Editing a minibinder against ribulose-phosphate 3-epimerase

The target is ribulose-phosphate 3-epimerase from Mycoplasmatota: MKYSQSLCALNLFKAEAQIDQLVHDGLEYIHLDLVDYHYAPSFGLNFQTIDYIINKYPELNYDIHAMVDDIEIYLPQIHKMKIQRVSFPMDKADVNLLNKLKKLYQPIQFGIMIEAHNLVDPELINACDFVVLMTIDKIGGTGVKLNPTLLDKVAQIRESKPQMMIISDGGLRVENAHLFKQVNVNVAVGGSIILNYPHEKYENFMDYWNNEVDLERD

The starting binder is: GEEELERLIEELSDLYEEGADQEEFEDAFYEFKEEYEEYVEEDGENDRFFFLLNAAEHFLFNR

Here is the predicted structure of the unmutated complex.
């Protein structure tokens, strides 16, 4: 299970020093939240912030988690960036839209955000390149605790597409990281966990992640 | 200059982490903005300072 650092969970005035250290220690993934205030009354990133980070760290893997009403408004600008993955709300997606976006915006991989209220839809799953599974009951809050019953959706998603790439988002902490690994989440998004790992046992956060959370080193 | 911009970035970072009120953060933001505008007139644009200015502005108006 790979670790992805939420950019918006960092102090942006110190983010470069933190990312420099994480990259030196082996970070591979950064999770970028794009929030339209009309969709959710919460704090996100703007394009200037996203573009700066991507250009400074071009070797990292980026996904944009677009919590927006209309993803097509943003895609022309996103397509100019070196972004690997874009997800948007399941409530705003259909099979025809997903197929259209995959043709128009190559090589971007497209996925849906599955929220707590969403049911797994086999037709949508089969049209997706990946899924962002929300593991918290409500988006847009800070410090929201894991709802472990939402991890049950991993098996439901994989009934439709056994090899589906699943990114989990929300509630990851030192005390619950094993729950994400047990259900075989591919990438777990974290924020403050980089401050709370057992510093006495491990040299750095990526050492902790690779040697305690990701026990099966294949 | 560049030294003053770095000092103001550190101040904004400390205010962010302390949970400073809107007025206190806003005062520091406009000081940084003014210093950056002077920097641009003398030394030209700087991608890092522009990124941090945009980050501070976004935080200020979306608190």
């Amino acid at each position: 299970m790979k670790y992805s650092q939420s950019l918006c969970a960092l102090n942006l005035f110190k983010a470069e020093a933190q990312i420099d250290q994480l990259v030196h220690d082996g970070l591979e993934y950064i999770h970028l939240d794009l929030v339209d205030y009309h969709y959710a009354p919460s704090f996100g990133l703007n394009f200037q912030t996203i573009d700066y980070i991507i250009n400074k760290y071009p070797e990292l893997n980026y996904d944009i988690h677009a919590m927006v009403d209309d993803i097509e408004i943003y895609l022309p600008q996103i397509h100019k960036m070196k972004i690997q993955r874009v997800s948007f709300p399941m409530d705003k997606a259909d099979v025809n839209l997903l197929n259209k976006l995959k043709k128009l915006y190559q090589p971007i991989q497209f996925g849906i955000m599955i929220e707590a209220h969403n049911l797994v839809d086999p037709e949508l799953i089969n049209a997706c390149d990946f899924v962002v599974l929300m593991t918290i009951d409500k988006i847009g809050g800070t410090g929201v605790k894991l709802n472990p019953t939402l991890l049950d959706k991993v098996a439901q998603i994989r009934e439709s597409k056994p090899q589906m790439m699943i990114i989990s988002d929300g509630g990851l902490r030192v005390e619950n990281a094993h729950l994400f690994k047990q259900v075989n989440v591919n990438v777990a998004v974290g924020g403050s966990i980089i401050l709370n790992y057992p510093h006495e046992k491990y040299e750095n956060f990526m050492d902790y992640w690779n040697n305690e959370v990701d026990l099966e080193r294949d | 200059g560049e030294e003053e911009l770095e000092r103001l970035i550190e101040e904004l970072s400390d205010l962010y982490e302390e949970g400073a009120d809107q007025e206190e953060f806003e005062d520091a933001f406009y000081e940084f903005k003014e210093e950056y505008e002077e920097y641009v007139e003398e030394d030209g644009e700087n991608d890092r300072f522009f990124f941090l200015l945009n980050a501070a502005e976004h935080f200020l108006f979306n608190r």

All structures and outcomes here are computed rather than measured, with each effect inferred by comparing predicted interfaces.

What does p.Ile9Val + p.Phe59Met do to the starting binder? Predicted binding stays about the same, so the template, meaning the best design so far, is unchanged. In helix 1, Val9 rests against target Phe13, which Ile9 only grazes. In helix 3, Met59 reaches target Asn11, Leu12 and Phe13, whereas Phe59 has no lasting partner. Extra contacts do not necessarily make a better design.

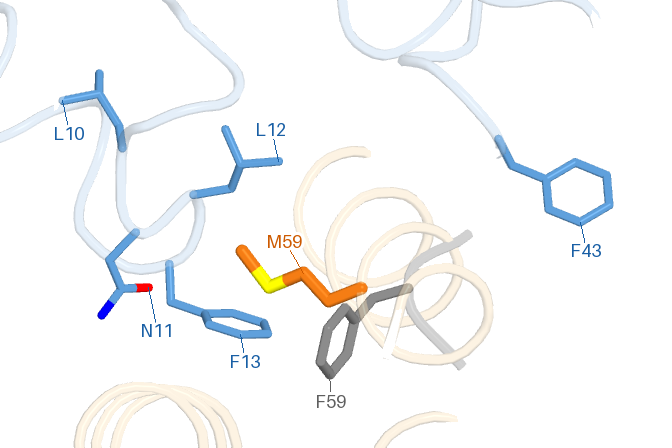
The p.Phe59Met edit, with the old side chain gray, the new one orange, and target Leu10, Asn11, Leu12, Phe13 and Phe43 blue. Only one of the repeated predictions is pictured each time, with dashes for its possible hydrogen bonds; the text follows the consensus of the predictions, so the two can differ.

How does helix 3 respond to p.Leu52Trp + p.His58Pro? This variant is expected to be a far weaker binder. In the template, Leu52 lies against target Phe13, and His58 hydrogen-bonds to the backbone of target Gly44. The variant cannot be placed reliably, so its contacts are unknown. Tryptophan may be too bulky here, and proline may break the helix.

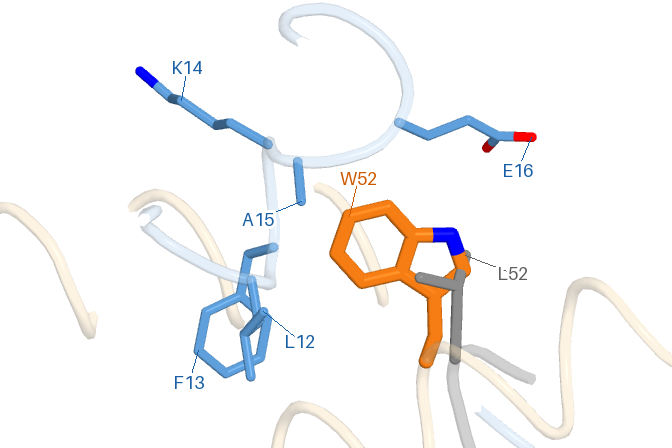
The p.Leu52Trp edit beside target Leu12, Phe13, Lys14 and Glu16.

What if the same helix takes p.Phe51Asn + p.Asn62Gln? The design is predicted to bind more weakly. Binder Phe51 covers target Thr49, Tyr52 and Ile53, but the small, polar asparagine keeps only Tyr52. Binder Gln62 merely brushes target Ser42 and Phe43, where Asn62 sits against Phe43. Salt bridges to target Lys14 and Glu16 also disappear, and these losses probably outweigh the packing gained elsewhere.

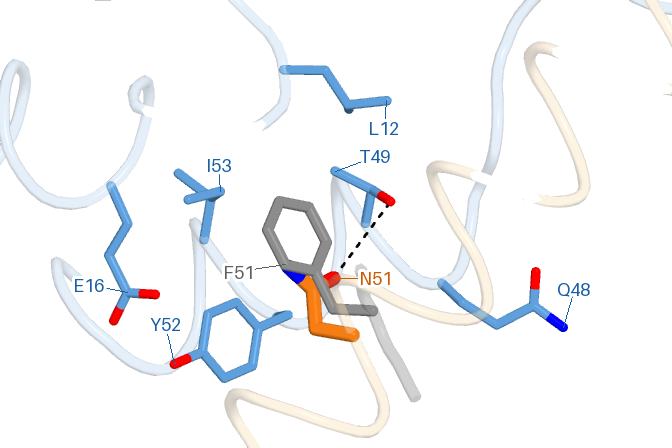
The p.Phe51Asn edit with target Thr49, Tyr52 and Ile53.

Where does p.Ser13Lys + p.Arg48Pro lead? Much weaker binding is predicted, with no dependable arrangement of the complex. The template's Ser13 hydrogen-bonds to target Asn11, and its Arg48 forms a salt bridge with target Glu16. A long lysine is unlikely to reproduce serine's short-range bond, and proline has no charge to offer, so either edit could be responsible.

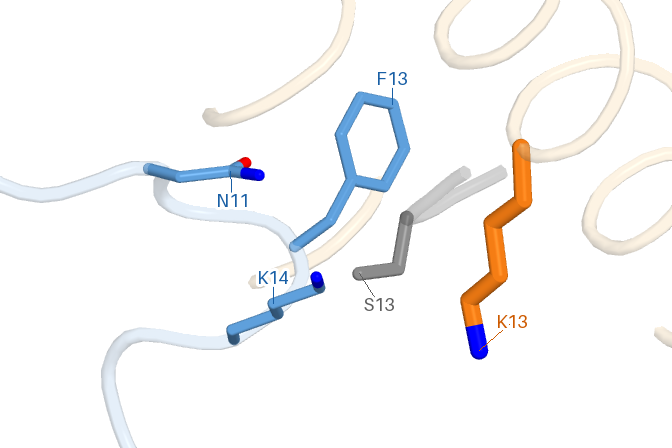
The p.Ser13Lys edit near target Asn11, Phe13 and Lys14.

What comes of p.Leu12Asn + p.Glu17Ala + p.Ala56Val? The result is expected to be a much weaker binder, and its position on the target is uncertain. Binder Leu12 and Ala56 normally flank target Phe13, while Glu17 bonds to target Asn11 and pairs with target Lys14. Alanine cannot make those polar links, and the other edits may leave the pocket for the ring too polar or too cramped.

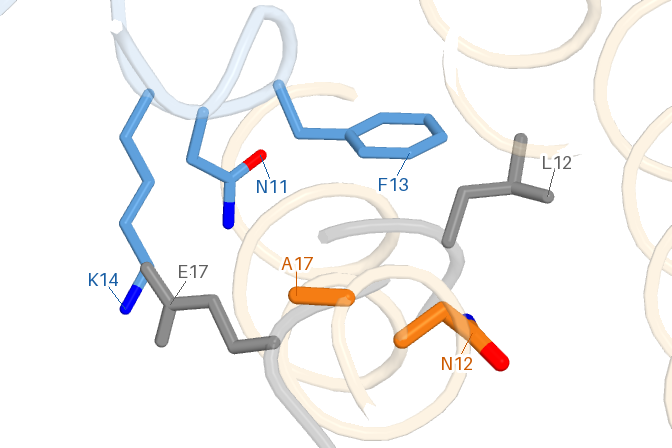
The p.Glu17Ala and p.Leu12Asn edits with target Asn11, Phe13 and Lys14.

How does p.Phe59Thr + p.Phe61Ala fare, near the end of helix 3? It is predicted to bind more tightly and becomes the template. Neither phenylalanine holds a consistent contact with the target. Now Thr59 skims target Phe13, Ala61 settles against target Phe43, and binder Phe50 meets target Gln48. Shedding bulky rings may help the helix seat itself, though the share of each edit is unknown.

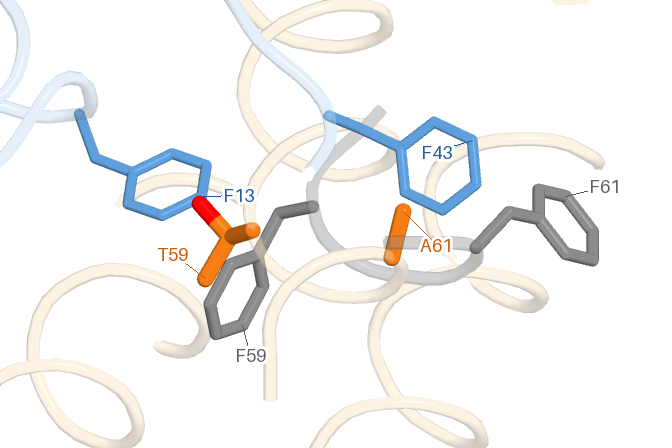
The p.Phe59Thr and p.Phe61Ala edits with target Phe13 and Phe43.

On this new template, what is the effect of p.Arg48Glu + p.Ala61Ser? A weaker binder is expected. Binder Ser61 still touches target Phe43, as alanine does. At binder position 48, however, the salt bridge to target Glu16 gives way to a close pair of negative charges, which makes repulsion the likelier explanation.

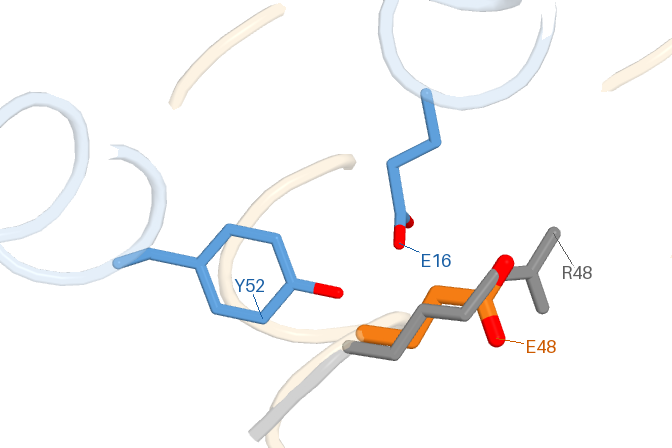
The p.Arg48Glu edit beside target Glu16 and Tyr52.

What happens with p.Asp47Val + p.Phe51Ile, early in helix 3? The variant is predicted to bind far more weakly. Binder Val47 leans on target Tyr52 just as the aspartate does. Binder Ile51 keeps target Thr49 and Tyr52 and adds Gln48, but loses Ile53, while binder His58 stops packing against target Gly44 and Leu45. A branched side chain may be a poor substitute for a broad ring on this surface.

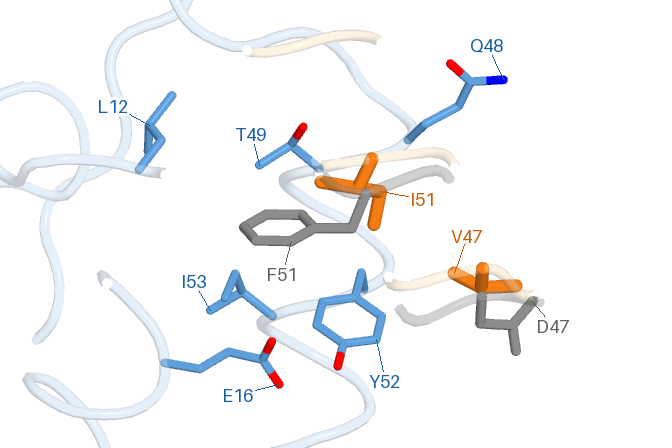
The p.Phe51Ile and p.Asp47Val edits with target Gln48, Thr49, Tyr52 and Ile53.

Does p.Arg48Leu + p.Phe51Val + p.Ala61Met change the prediction? Yes, it is expected to be a far weaker binder, and no trustworthy complex emerges. Leucine cannot replace the salt bridge to target Glu16, valine has less reach than the ring covering target Tyr52 and Ile53, and methionine adds bulk where alanine meets target Phe43. Hydrophobic character alone does not seem to be enough.

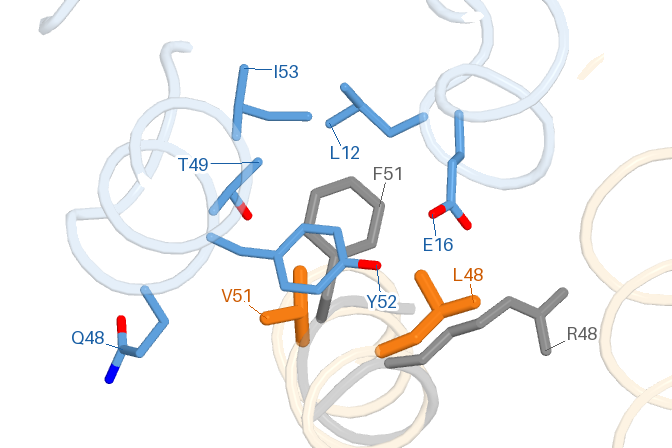
The p.Phe51Val and p.Arg48Leu edits with target Glu16, Thr49, Tyr52 and Ile53.

What about p.Asp47Lys + p.Ala55Ser? This pair is predicted to bind more weakly than the template. Binder position 47 still touches target Tyr52, and position 55 still touches target Leu12, so the contacts do not explain the decline. One possibility is that serine's hydroxyl is costly to bury against a leucine.

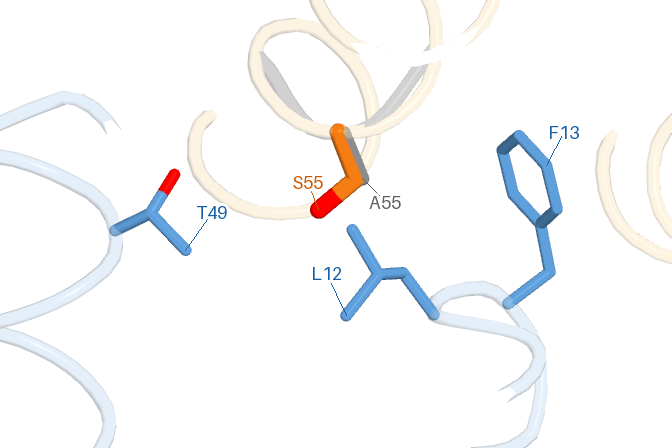
The p.Ala55Ser edit near target Leu12, Phe13 and Thr49.

How does p.Glu17Asp + p.Phe50Asp + p.Leu60Ile compare? It is expected to bind about as well, and the template stays. Binder Asp17 preserves the hydrogen bond to target Asn11 and the salt bridge to target Lys14. Binder position 50 lets go of target Gln48, and position 60 has no regular partner before or after. Binder Ser13 trades its packing against target Phe13 for a backbone hydrogen bond with target Asn11, while binder Ala55 picks up that ring.

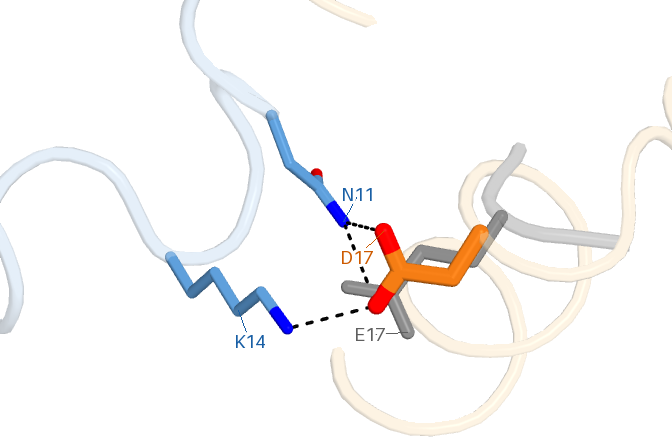
The p.Glu17Asp edit with target Asn11 and Lys14.

And if the combination is p.Glu17Asp + p.Leu52Ile? This variant is expected to be a stronger binder, and both edits are carried forward. Binder Asp17 again holds target Asn11 and Lys14, and Ile52 takes over leucine's contact with target Phe13. The shifts at binder Ser13 and Ala55 recur. Since those accompany no gain in the previous variant, isoleucine's shape may be what helps, although the other edits there cloud the comparison.

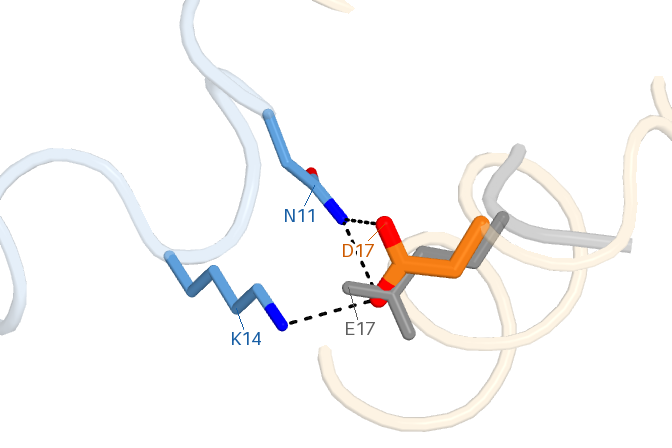
The p.Glu17Asp edit in this variant, beside target Asn11 and Lys14.

What follows from adding p.Leu12Phe + p.Arg48Glu? The design is predicted to bind much more weakly. Binder Phe12 retains leucine's contact with target Phe13, but Glu48 puts a negative charge beside target Glu16 in place of the salt bridge. This echoes the earlier charge reversal, though crowding by the larger residue at position 12 could contribute.

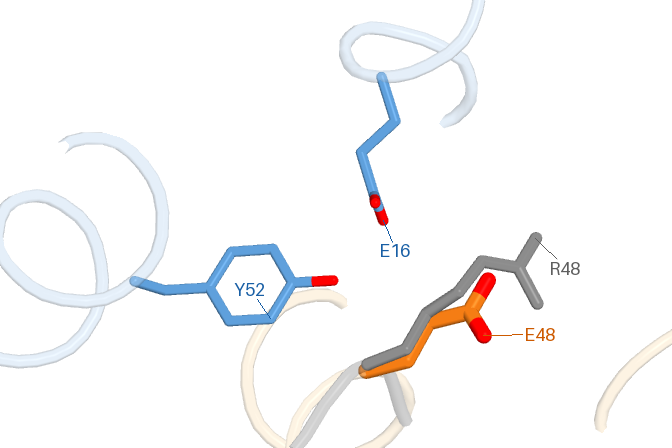
The p.Arg48Glu edit with target Glu16 and Tyr52.

How does the template take p.Asp17Pro + p.Phe25Leu? A far weaker binder is expected, with its placement left unresolved. Proline cannot make aspartate's links to target Asn11 and Lys14, and it may distort helix 1. In helix 2, binder Phe25 normally meets target Phe13, and the smaller leucine might leave a gap there.

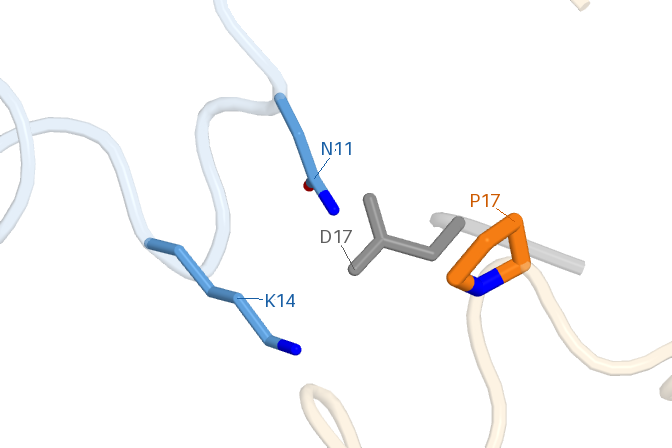
The p.Asp17Pro edit near target Asn11 and Lys14.

What does p.Ser13Leu + p.Phe50Ser bring? Predicted binding is far weaker, and the complex is too uncertain for contacts to be read. Leucine lacks the hydroxyl that binder Ser13 offers to target Asn11. Binder Phe50 touches target Gln48, but an earlier variant gives up that contact with no net cost, so suspicion falls mainly on the edit at position 13.

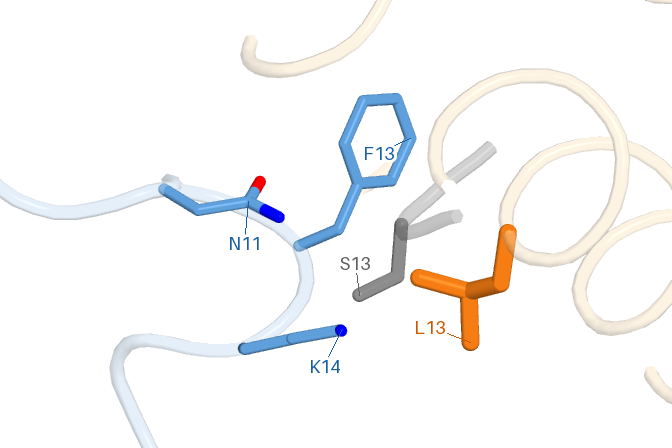
The p.Ser13Leu edit with target Asn11, Phe13 and Lys14.

What is the outcome of p.Asp47Pro + p.Phe50Asn + p.His58Tyr? The variant is predicted to bind more tightly and replaces the template. Binder His58 lies against target Gly44 and Leu45 and, by this stage, hydrogen-bonds to the backbone of target Phe43. Tyr58 gives up that bond but spreads across target Leu12, Phe43, Gly44 and Leu45. Binder Pro47 keeps the contact with target Tyr52, near the start of helix 3, where proline is generally easier to accommodate. Binder Asn50 loses target Gln48, and Ile9 closes in on target Phe13. The larger ring is a plausible source of the gain, but no variant isolates it.

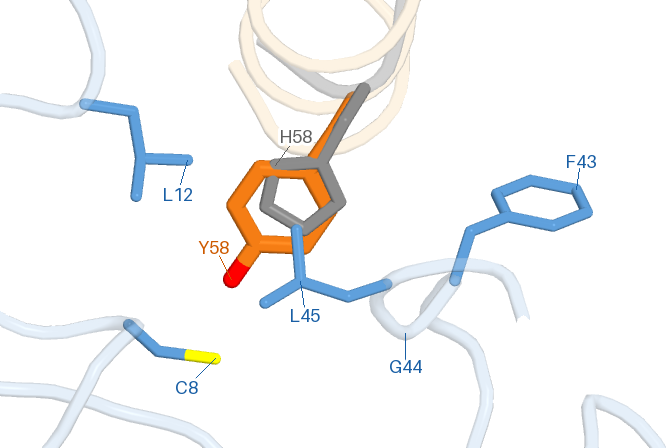
The p.His58Tyr edit with target Cys8, Leu12, Phe43, Gly44 and Leu45.

That variant is the best overall and is expected to be a far stronger binder than the starting design. It carries p.Glu17Asp + p.Asp47Pro + p.Phe50Asn + p.Leu52Ile + p.His58Tyr + p.Phe59Thr + p.Phe61Ala.

Its sequence is: GEEELERLIEELSDLYDEGADQEEFEDAFYEFKEEYEEYVEEDGENPRFNFILNAAEYTLANR

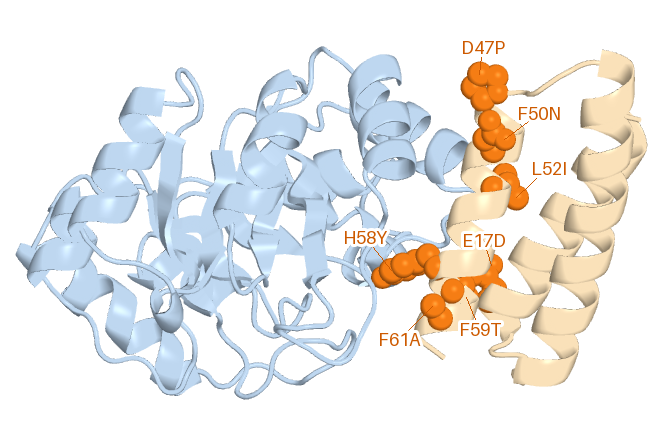
The final complex, with the target pale blue, the binder pale orange, and side chains that differ from the start as orange spheres.

What, then, does this target want from a binder? The predictions favor a hydrophobic pocket around target Phe13, built from binder Ile9, Leu12, Tyr16, Phe25, Ile52, Ala55 and Ala56. At its rim, they favor serine at binder position 13 for target Asn11, and an acidic side chain at position 17 for target Asn11 and Lys14. Along helix 3, they favor arginine at 48 opposite target Glu16, and phenylalanine at 51 across target Thr49, Tyr52 and Ile53. Tyrosine at binder position 58, against the target loop from Phe43 to Leu45, and small residues at 59 and 61 also belong to favored combinations. Binder position 50 appears more forgiving.

The predictions disfavor a negative charge at binder position 48, smaller nonaromatic residues at 51, long side chains at 13, and polar substitutions in the pocket. Proline is accommodated at 47, but variants that put it in place of the polar contacts at 17, 48 or 58 are predicted to bind far more weakly. Because every variant combines edits, these preferences are inferences, best supported where different combinations agree, as at binder positions 48 and 51.